How does a binder grip a surface that offers so few side chains? The target, the thiamine biosynthesis protein ThiS from Bacillota, ended in a run of glycines, flexible and with little but backbone to hold. Nearby, hydrophobic groups that favor burial lay among polar ones that are costly to strip of water.

Target sequence: MVTINGEQMDNVAGVTVLSLLEEQNSHHENVVVELNGQILSKAVLAETVLVENDKVEIIAFVGGG

Starting minibinder, 92 residues: MSVPDLIILYFKQIAAENGFEVDRVRYSEADGFLLFRLRFEGPKGPEHVHYPFPLSKIDPNSPNVEADIKDEIRRAIEEVKAEAARLVAAAQ

Modelled complex:
């Protein structure tokens, strides 16, 4: 089980963070991903593989930041 | 105080003057930004807006670094206000 935004999800272990964002129709340009309490750099999204008990926060933001 | 510390200090202050409470700050050193979470009261209870503030907006060698920080934060808060207004409209 992987927790995404506080909800447990099946069959997410083994998926990259980038693939997770694509499945949720999230544009990676407009989100920040926190993995286990740490902001995950955009540079590693495609290579970061989720494992059992991972906690992911997908945070949509505003602004030109 | 470091530039990130000044940004945090002034962001909290200016946000509060505009009806927003900064209740969470995260620093991405690798990507060079501070992620602010701002709370405001919406028609159905508290709402949140996230704003990523890139450190690259601030030249740490500027002779007017504190003024530059405040100016960029005021611009950021105008974007937060616009998003808050969209959230209020969507809730009605």
């Amino acid at each position: 089980m992987v927790t995404i935004n506080g909800e447990q999800m099946d069959n997410v272990a083994g998926v990259t963070v980038l693939s997770l964002l694509e499945e949720q129709n999230s544009h990676h340009e407009n989100v920040v991903v926190e993995l286990n309490g740490q902001i995950l750099s955009k540079a590693v999204l495609a290579e970061t593989v989720l494992v059992e008990n991972d906690k992911v926060e997908i945070i949509a933001f505003v602004g030109g930041g | 105080m470091s530039v990130p510390d000044l940004i945090i200090l002034y962001f909290k202050q200016i946000a509060a003057e505009n009806g927003f409470e900064v209740d969470r700050v995260r620093y991405s050193e690798a990507d060079g930004f501070l992620l602010f979470r701002l709370r405001f009261e919406g028609p159905k209870g508290p709402e949140h807006v996230h704003y990523p503030f890139p450190l690259s907006k601030i030249d740490p060698n500027s002779p007017n670094v504190e003024a530059d920080i405040k100016d960029e934060i005021r611009r950021a808060i105008e974007e937060v206000k616009a998003e808050a207004a969209r959230l209020v409209a969507a809730a009605q």

All structures and binding effects described here were computed, and however plausible, they remain unmeasured predictions. Each design was made by mutating the best binder so far, called the working design, and was compared with it.

The first design carried F33W, in the binder's second strand. The starting binder had no reliable placement on ThiS, so F33 had no assignable partners. Predicted binding was weaker. The complex stayed uncertain with the larger ring, leaving no structural explanation.

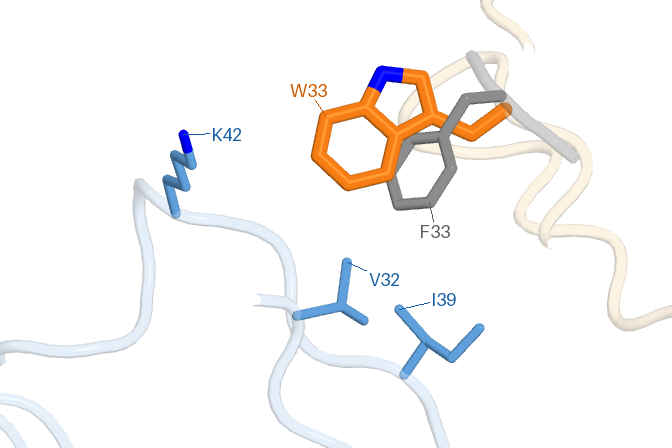
F33W is shown near target V32, I39 and K42, with the old side chain gray, the new one orange and target residues blue. Dashes in these pictures mark polar contacts in a single prediction; the text counts only contacts that most of the models share.

Y51L exchanged a third-strand tyrosine, its contacts likewise unknown, for a smaller aliphatic residue. Predicted affinity hardly moved, and the binder still found no definite seat.

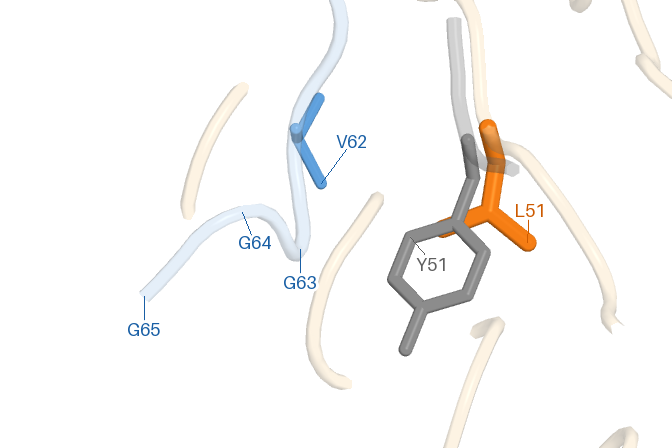
Y51L is shown with target V62, G63, G64 and G65.

In the second helix, E79Y replaced an acid that had no established partner with an aromatic ring. This left predicted binding about the same and the interface undefined.

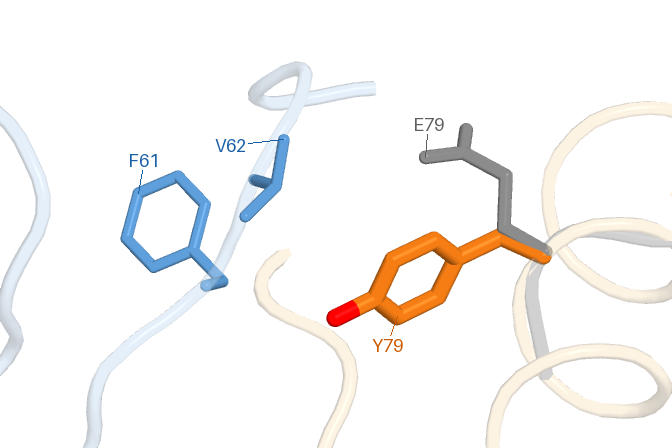
E79Y appears near target F61 and V62, with the old binder laid onto the new pose.

E79D kept the charge of that same glutamate but shortened its reach by one carbon. Predicted affinity held level. With docking still unresolved, neither mutation revealed a preference here.

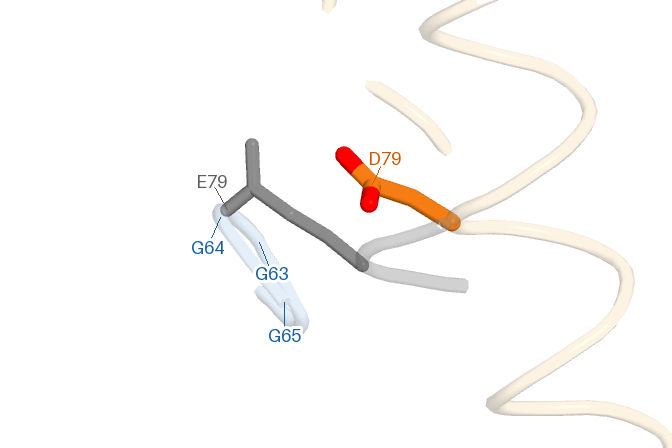
E79D is shown with target G63, G64 and G65.

Next, L35W enlarged a second-strand leucine whose neighbors on the target were undetermined. The mutation was predicted to diminish binding. Bulk may have been the problem, but there was no trustworthy complex to confirm it.

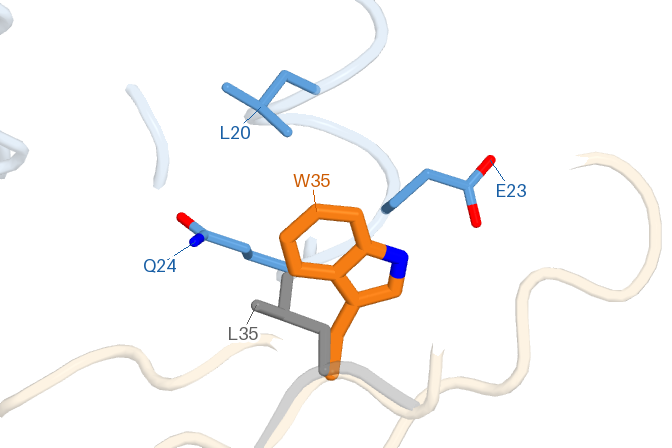
L35W appears near target L20, E23 and Q24, with the old binder laid onto the new pose.

H50Y put a phenol in place of a third-strand imidazole that had no defined contacts. Predicted binding was essentially unchanged, and the binder's position remained in doubt.

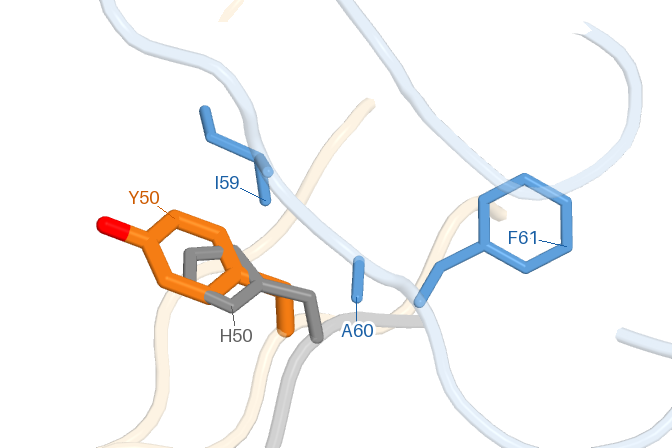
H50Y is shown with target I59, A60 and F61.

H50V gave the same position a short, branched side chain. Predicted affinity fell, again without a clear interface. Since tyrosine had been tolerated, losing the ring may have mattered.

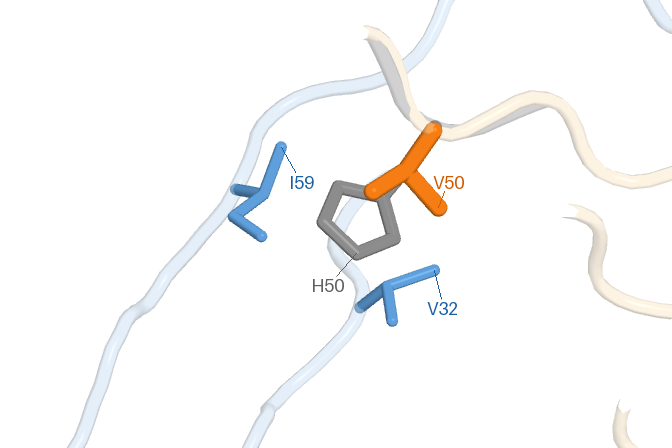
H50V appears near target V32 and I59, with the old binder laid onto the new pose.

L9E brought a charge into the first helix, replacing a leucine with no known target partner. It made no appreciable difference to predicted binding and did not settle the docking.

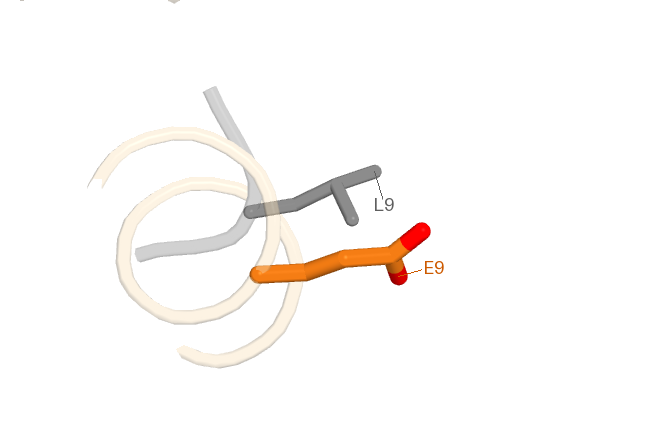
L9E is shown with no target residue close enough to be drawn.

K57S trimmed a loop lysine, also without assignable contacts, to a small neutral residue. Predicted affinity stayed about where it was. No dependable complex emerged, and the starting sequence remained the working design.

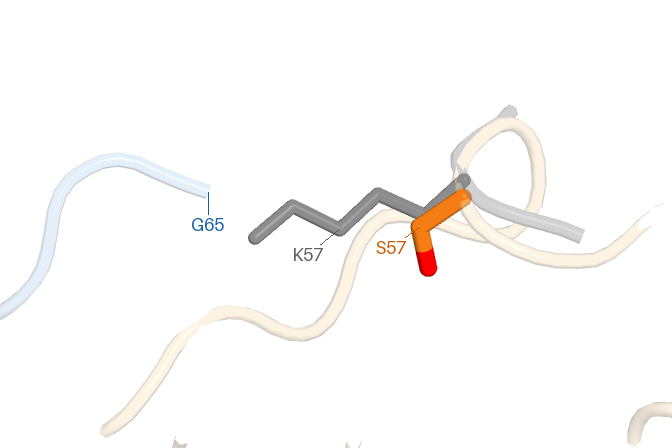
K57S is shown with target G65.

P52F replaced a third-strand proline whose relation to the target was undefined. Predicted binding was far stronger, and this became the working design. The binder now had a well-defined placement, with F52 resting against target V32, F61 and G64 and forming backbone hydrogen bonds with V62 and G64. Proline lacks an amide hydrogen and interrupts strand pairing, so removing it probably let this strand pair with the target's tail, while the new ring added hydrophobic contact.

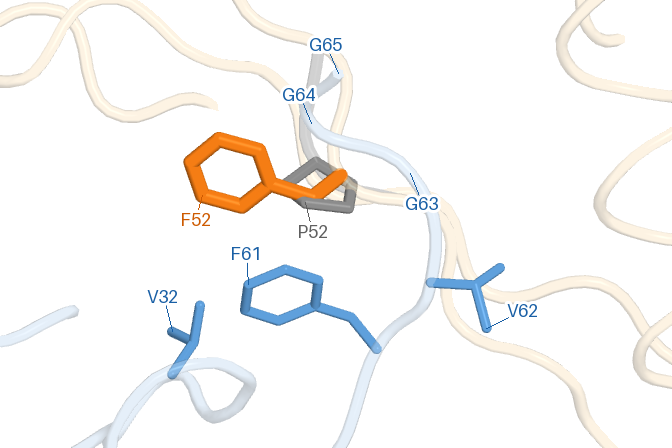
P52F is shown with target V32, F61, V62, G63, G64 and G65.

F52W enlarged the ring that lay against target V32, F61 and G64. Predicted affinity fell, so phenylalanine stayed. Tryptophan kept the backbone bonds and touched F61 and G64, but no longer V32. The broader indole perhaps fitted less well beside the paired strands.

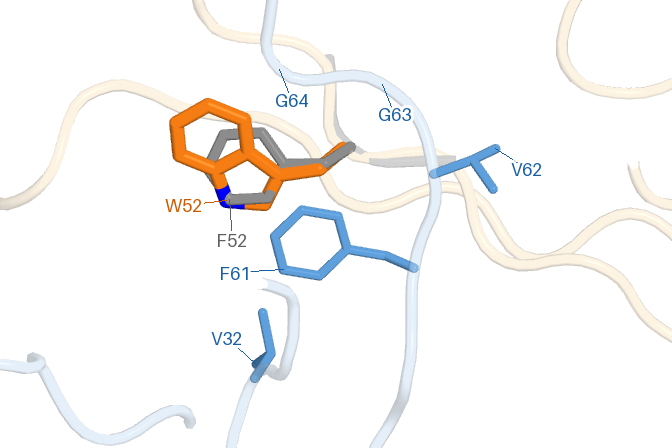
F52W is shown with target V32, F61, V62, G63 and G64.

H50L changed a histidine that now leaned on target I59 and F61 and shared a backbone hydrogen bond with V62. Predicted binding was much weaker, and the binder lost its defined placement. Hydrophobic neighbors were not enough to make leucine suitable. Together with the earlier valine and tyrosine results, this suggested a need for a flat ring or some polarity.

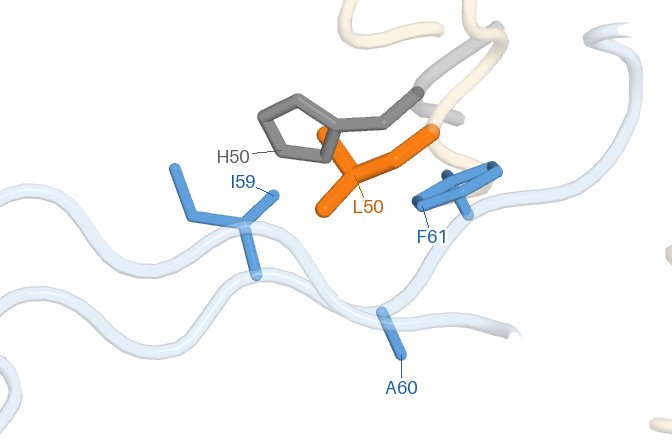
H50L is shown with target I59, A60 and F61.

F52L substituted a smaller aliphatic group for the ring touching target V32, F61 and G64. Predicted affinity rose, and the mutation was carried forward. L52 retained the contacts with F61 and G64 and the backbone pairing, but gave up V32. Tryptophan had also lost V32, with the opposite outcome, so that contact could not explain the order. Size was a likelier reason: among the residues able to pair, leucine led phenylalanine, which led tryptophan.

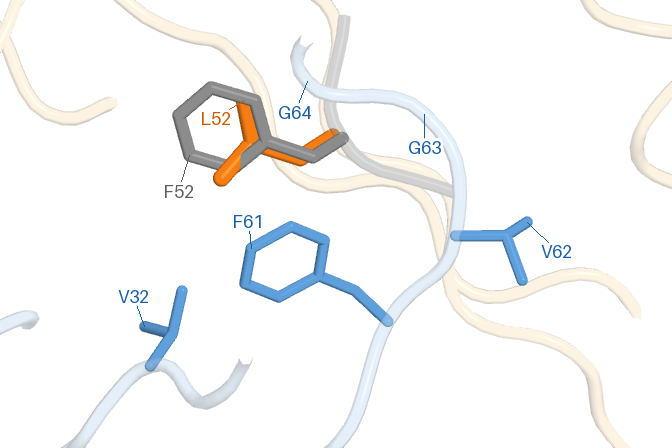
F52L is shown with target V32, F61, V62, G63 and G64.

The next design combined L35Y/Y51P/E79I. Binder L35 had touched target V32 and I59, Y51 had lain along V62 and G63, and E79 had only grazed G63. The set was predicted to diminish binding sharply, and no reliable complex remained. A proline in the pairing strand was the natural suspect, although the three effects could not be separated.

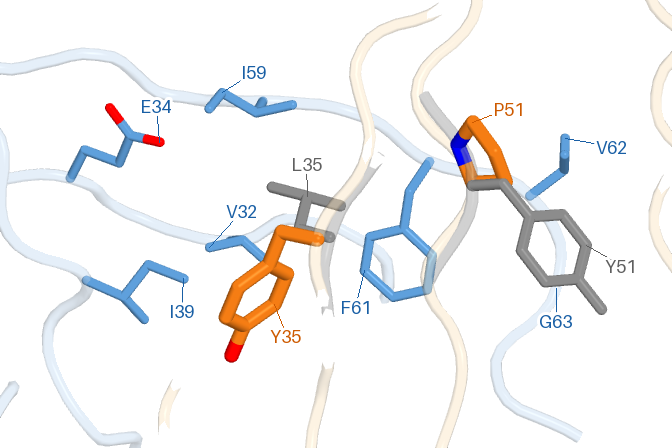
L35Y and Y51P are laid onto the earlier design's pose, near target V32, E34, I39, I59, F61, V62 and G63.

S28V/A30R/L38V altered the first strand, the following loop and the second strand. Binder S28 had contacted target I39, A30 had just brushed S41, and L38 had no consistent partner. Predicted binding was stronger, and all three mutations entered the working design.

V28 still met target I39, R30 settled against S41, and V38 made no lasting contact. Elsewhere, binder R26 gained a hydrogen bond to the backbone of target G37, while binder F33 left I39 and binder L35 left V32 and I59. Valine plausibly suited both a strand and an isoleucine neighbor, and arginine offered more reach, but no single mutation could be credited.

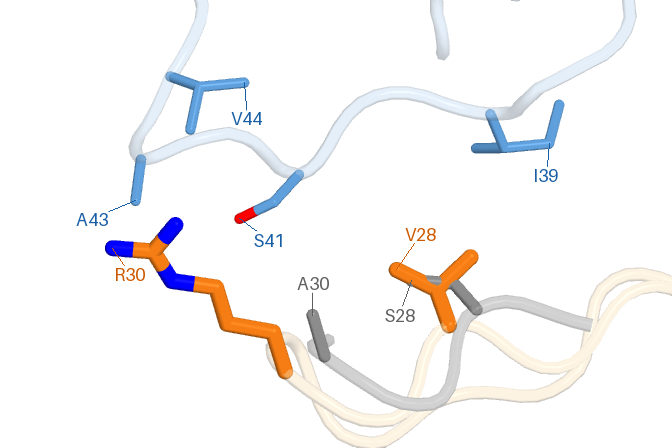
A30R and S28V are shown with target I39, S41, A43 and V44.

On this background, L52F restored the ring where leucine touched target F61 and G64. Predicted affinity fell steeply. F52 regained target V32 and kept the backbone bonds, yet binder R30 lost its packing against S41, as did binder K57 against G65. The bulkier residue may have shifted the whole binder, gaining a local contact at the expense of distant ones.

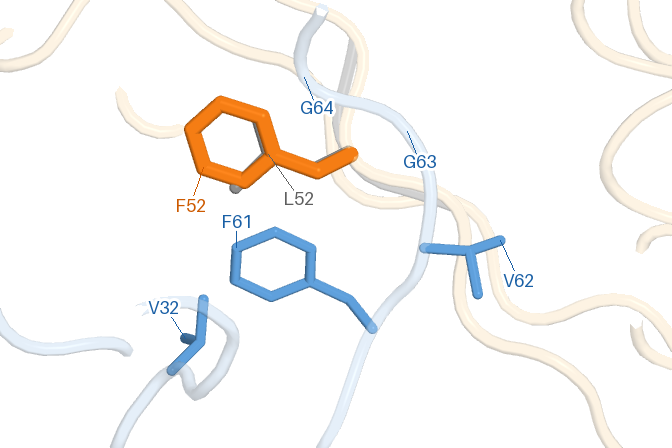
L52F is shown with target V32, F61, V62, G63 and G64.

P54V replaced another third-strand proline, which sat against target G64. Predicted binding was about the same, and proline was retained. Valine made the same contact and added no hydrogen bond, suggesting that a free amide had little to offer at this position.

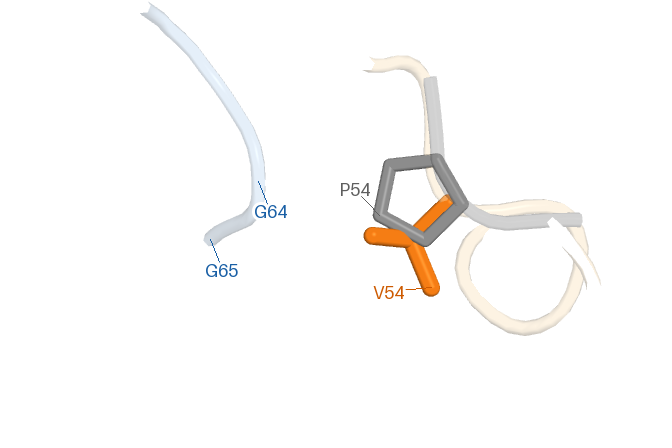
P54V is shown with target G64 and G65.

G42A/H50Y/P54V changed a loop glycine with no regular target contact, the histidine beside target I59, F61 and V62, and the proline on G64. Predicted binding was far weaker, and the placement became uncertain. P54V alone had been neutral, which pointed toward the other mutations or their combination. H50Y had been harmless only in a binder with no defined interface to lose, and alanine might have strained the loop, so the cause stayed open.

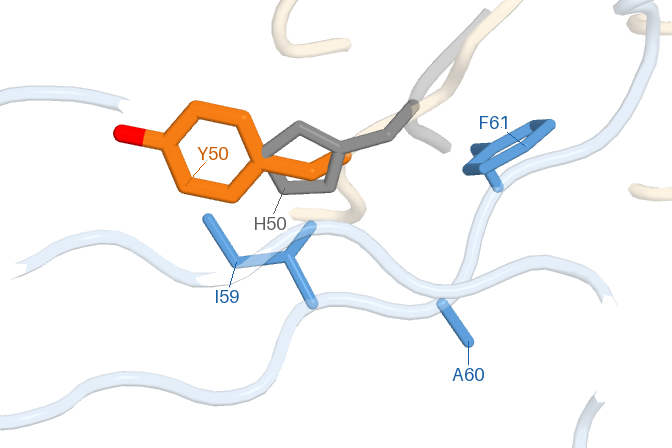
H50Y is laid onto the earlier design's pose, near target I59, A60 and F61.

R26L removed a first-strand arginine that formed a salt bridge with target E34, hydrogen-bonded to the backbone of G37 and rested on I39. Predicted affinity fell, and arginine was kept. Leucine preserved only the I39 contact, so the guanidinium group's polar interactions were probably what was missed.

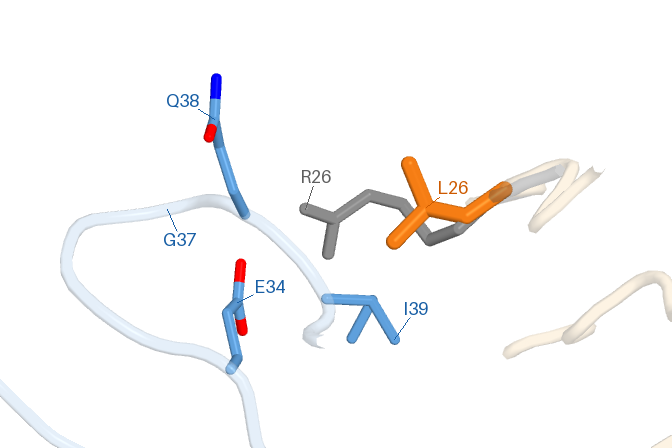
R26L is shown with target E34, G37, Q38 and I39.

The best design overall carried S28V/A30R/L38V/P52L relative to the start, with a confidently modelled interface and far stronger predicted binding.

Final sequence: MSVPDLIILYFKQIAAENGFEVDRVRYVERDGFLLFRVRFEGPKGPEHVHYLFPLSKIDPNSPNVEADIKDEIRRAIEEVKAEAARLVAAAQ

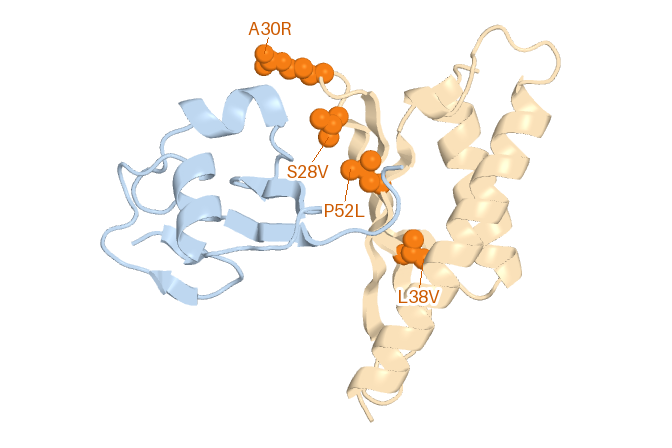
The whole final complex is shown with the target pale blue, the binder pale orange and side chains that differ from the start as orange spheres.

Above all, the predictions favored a binder strand that paired with the backbone of the ThiS tail, through positions 50 and 52 against target V62 and G64. They preferred histidine at 50, beside target I59 and F61, and a medium-sized hydrophobic residue, leucine, at 52. Binder Y51, P54, K57 and E83 lined the tail from V62 to G65.

A second patch favored arginine at 26, bridging to target E34 alongside binder R24. Valine at 28 on target I39 and arginine at 30 on S41 were supported only as a group with V38. Binder D31 hydrogen-bonded to target S41 and the K42 backbone, and binder F33 covered V32. The predictions argued against proline at 52 and probably 51, aromatic bulk in place of L52, aliphatic residues at 50 and loss of the arginine at 26. More tentatively, they also disfavored tryptophan at 33 or 35.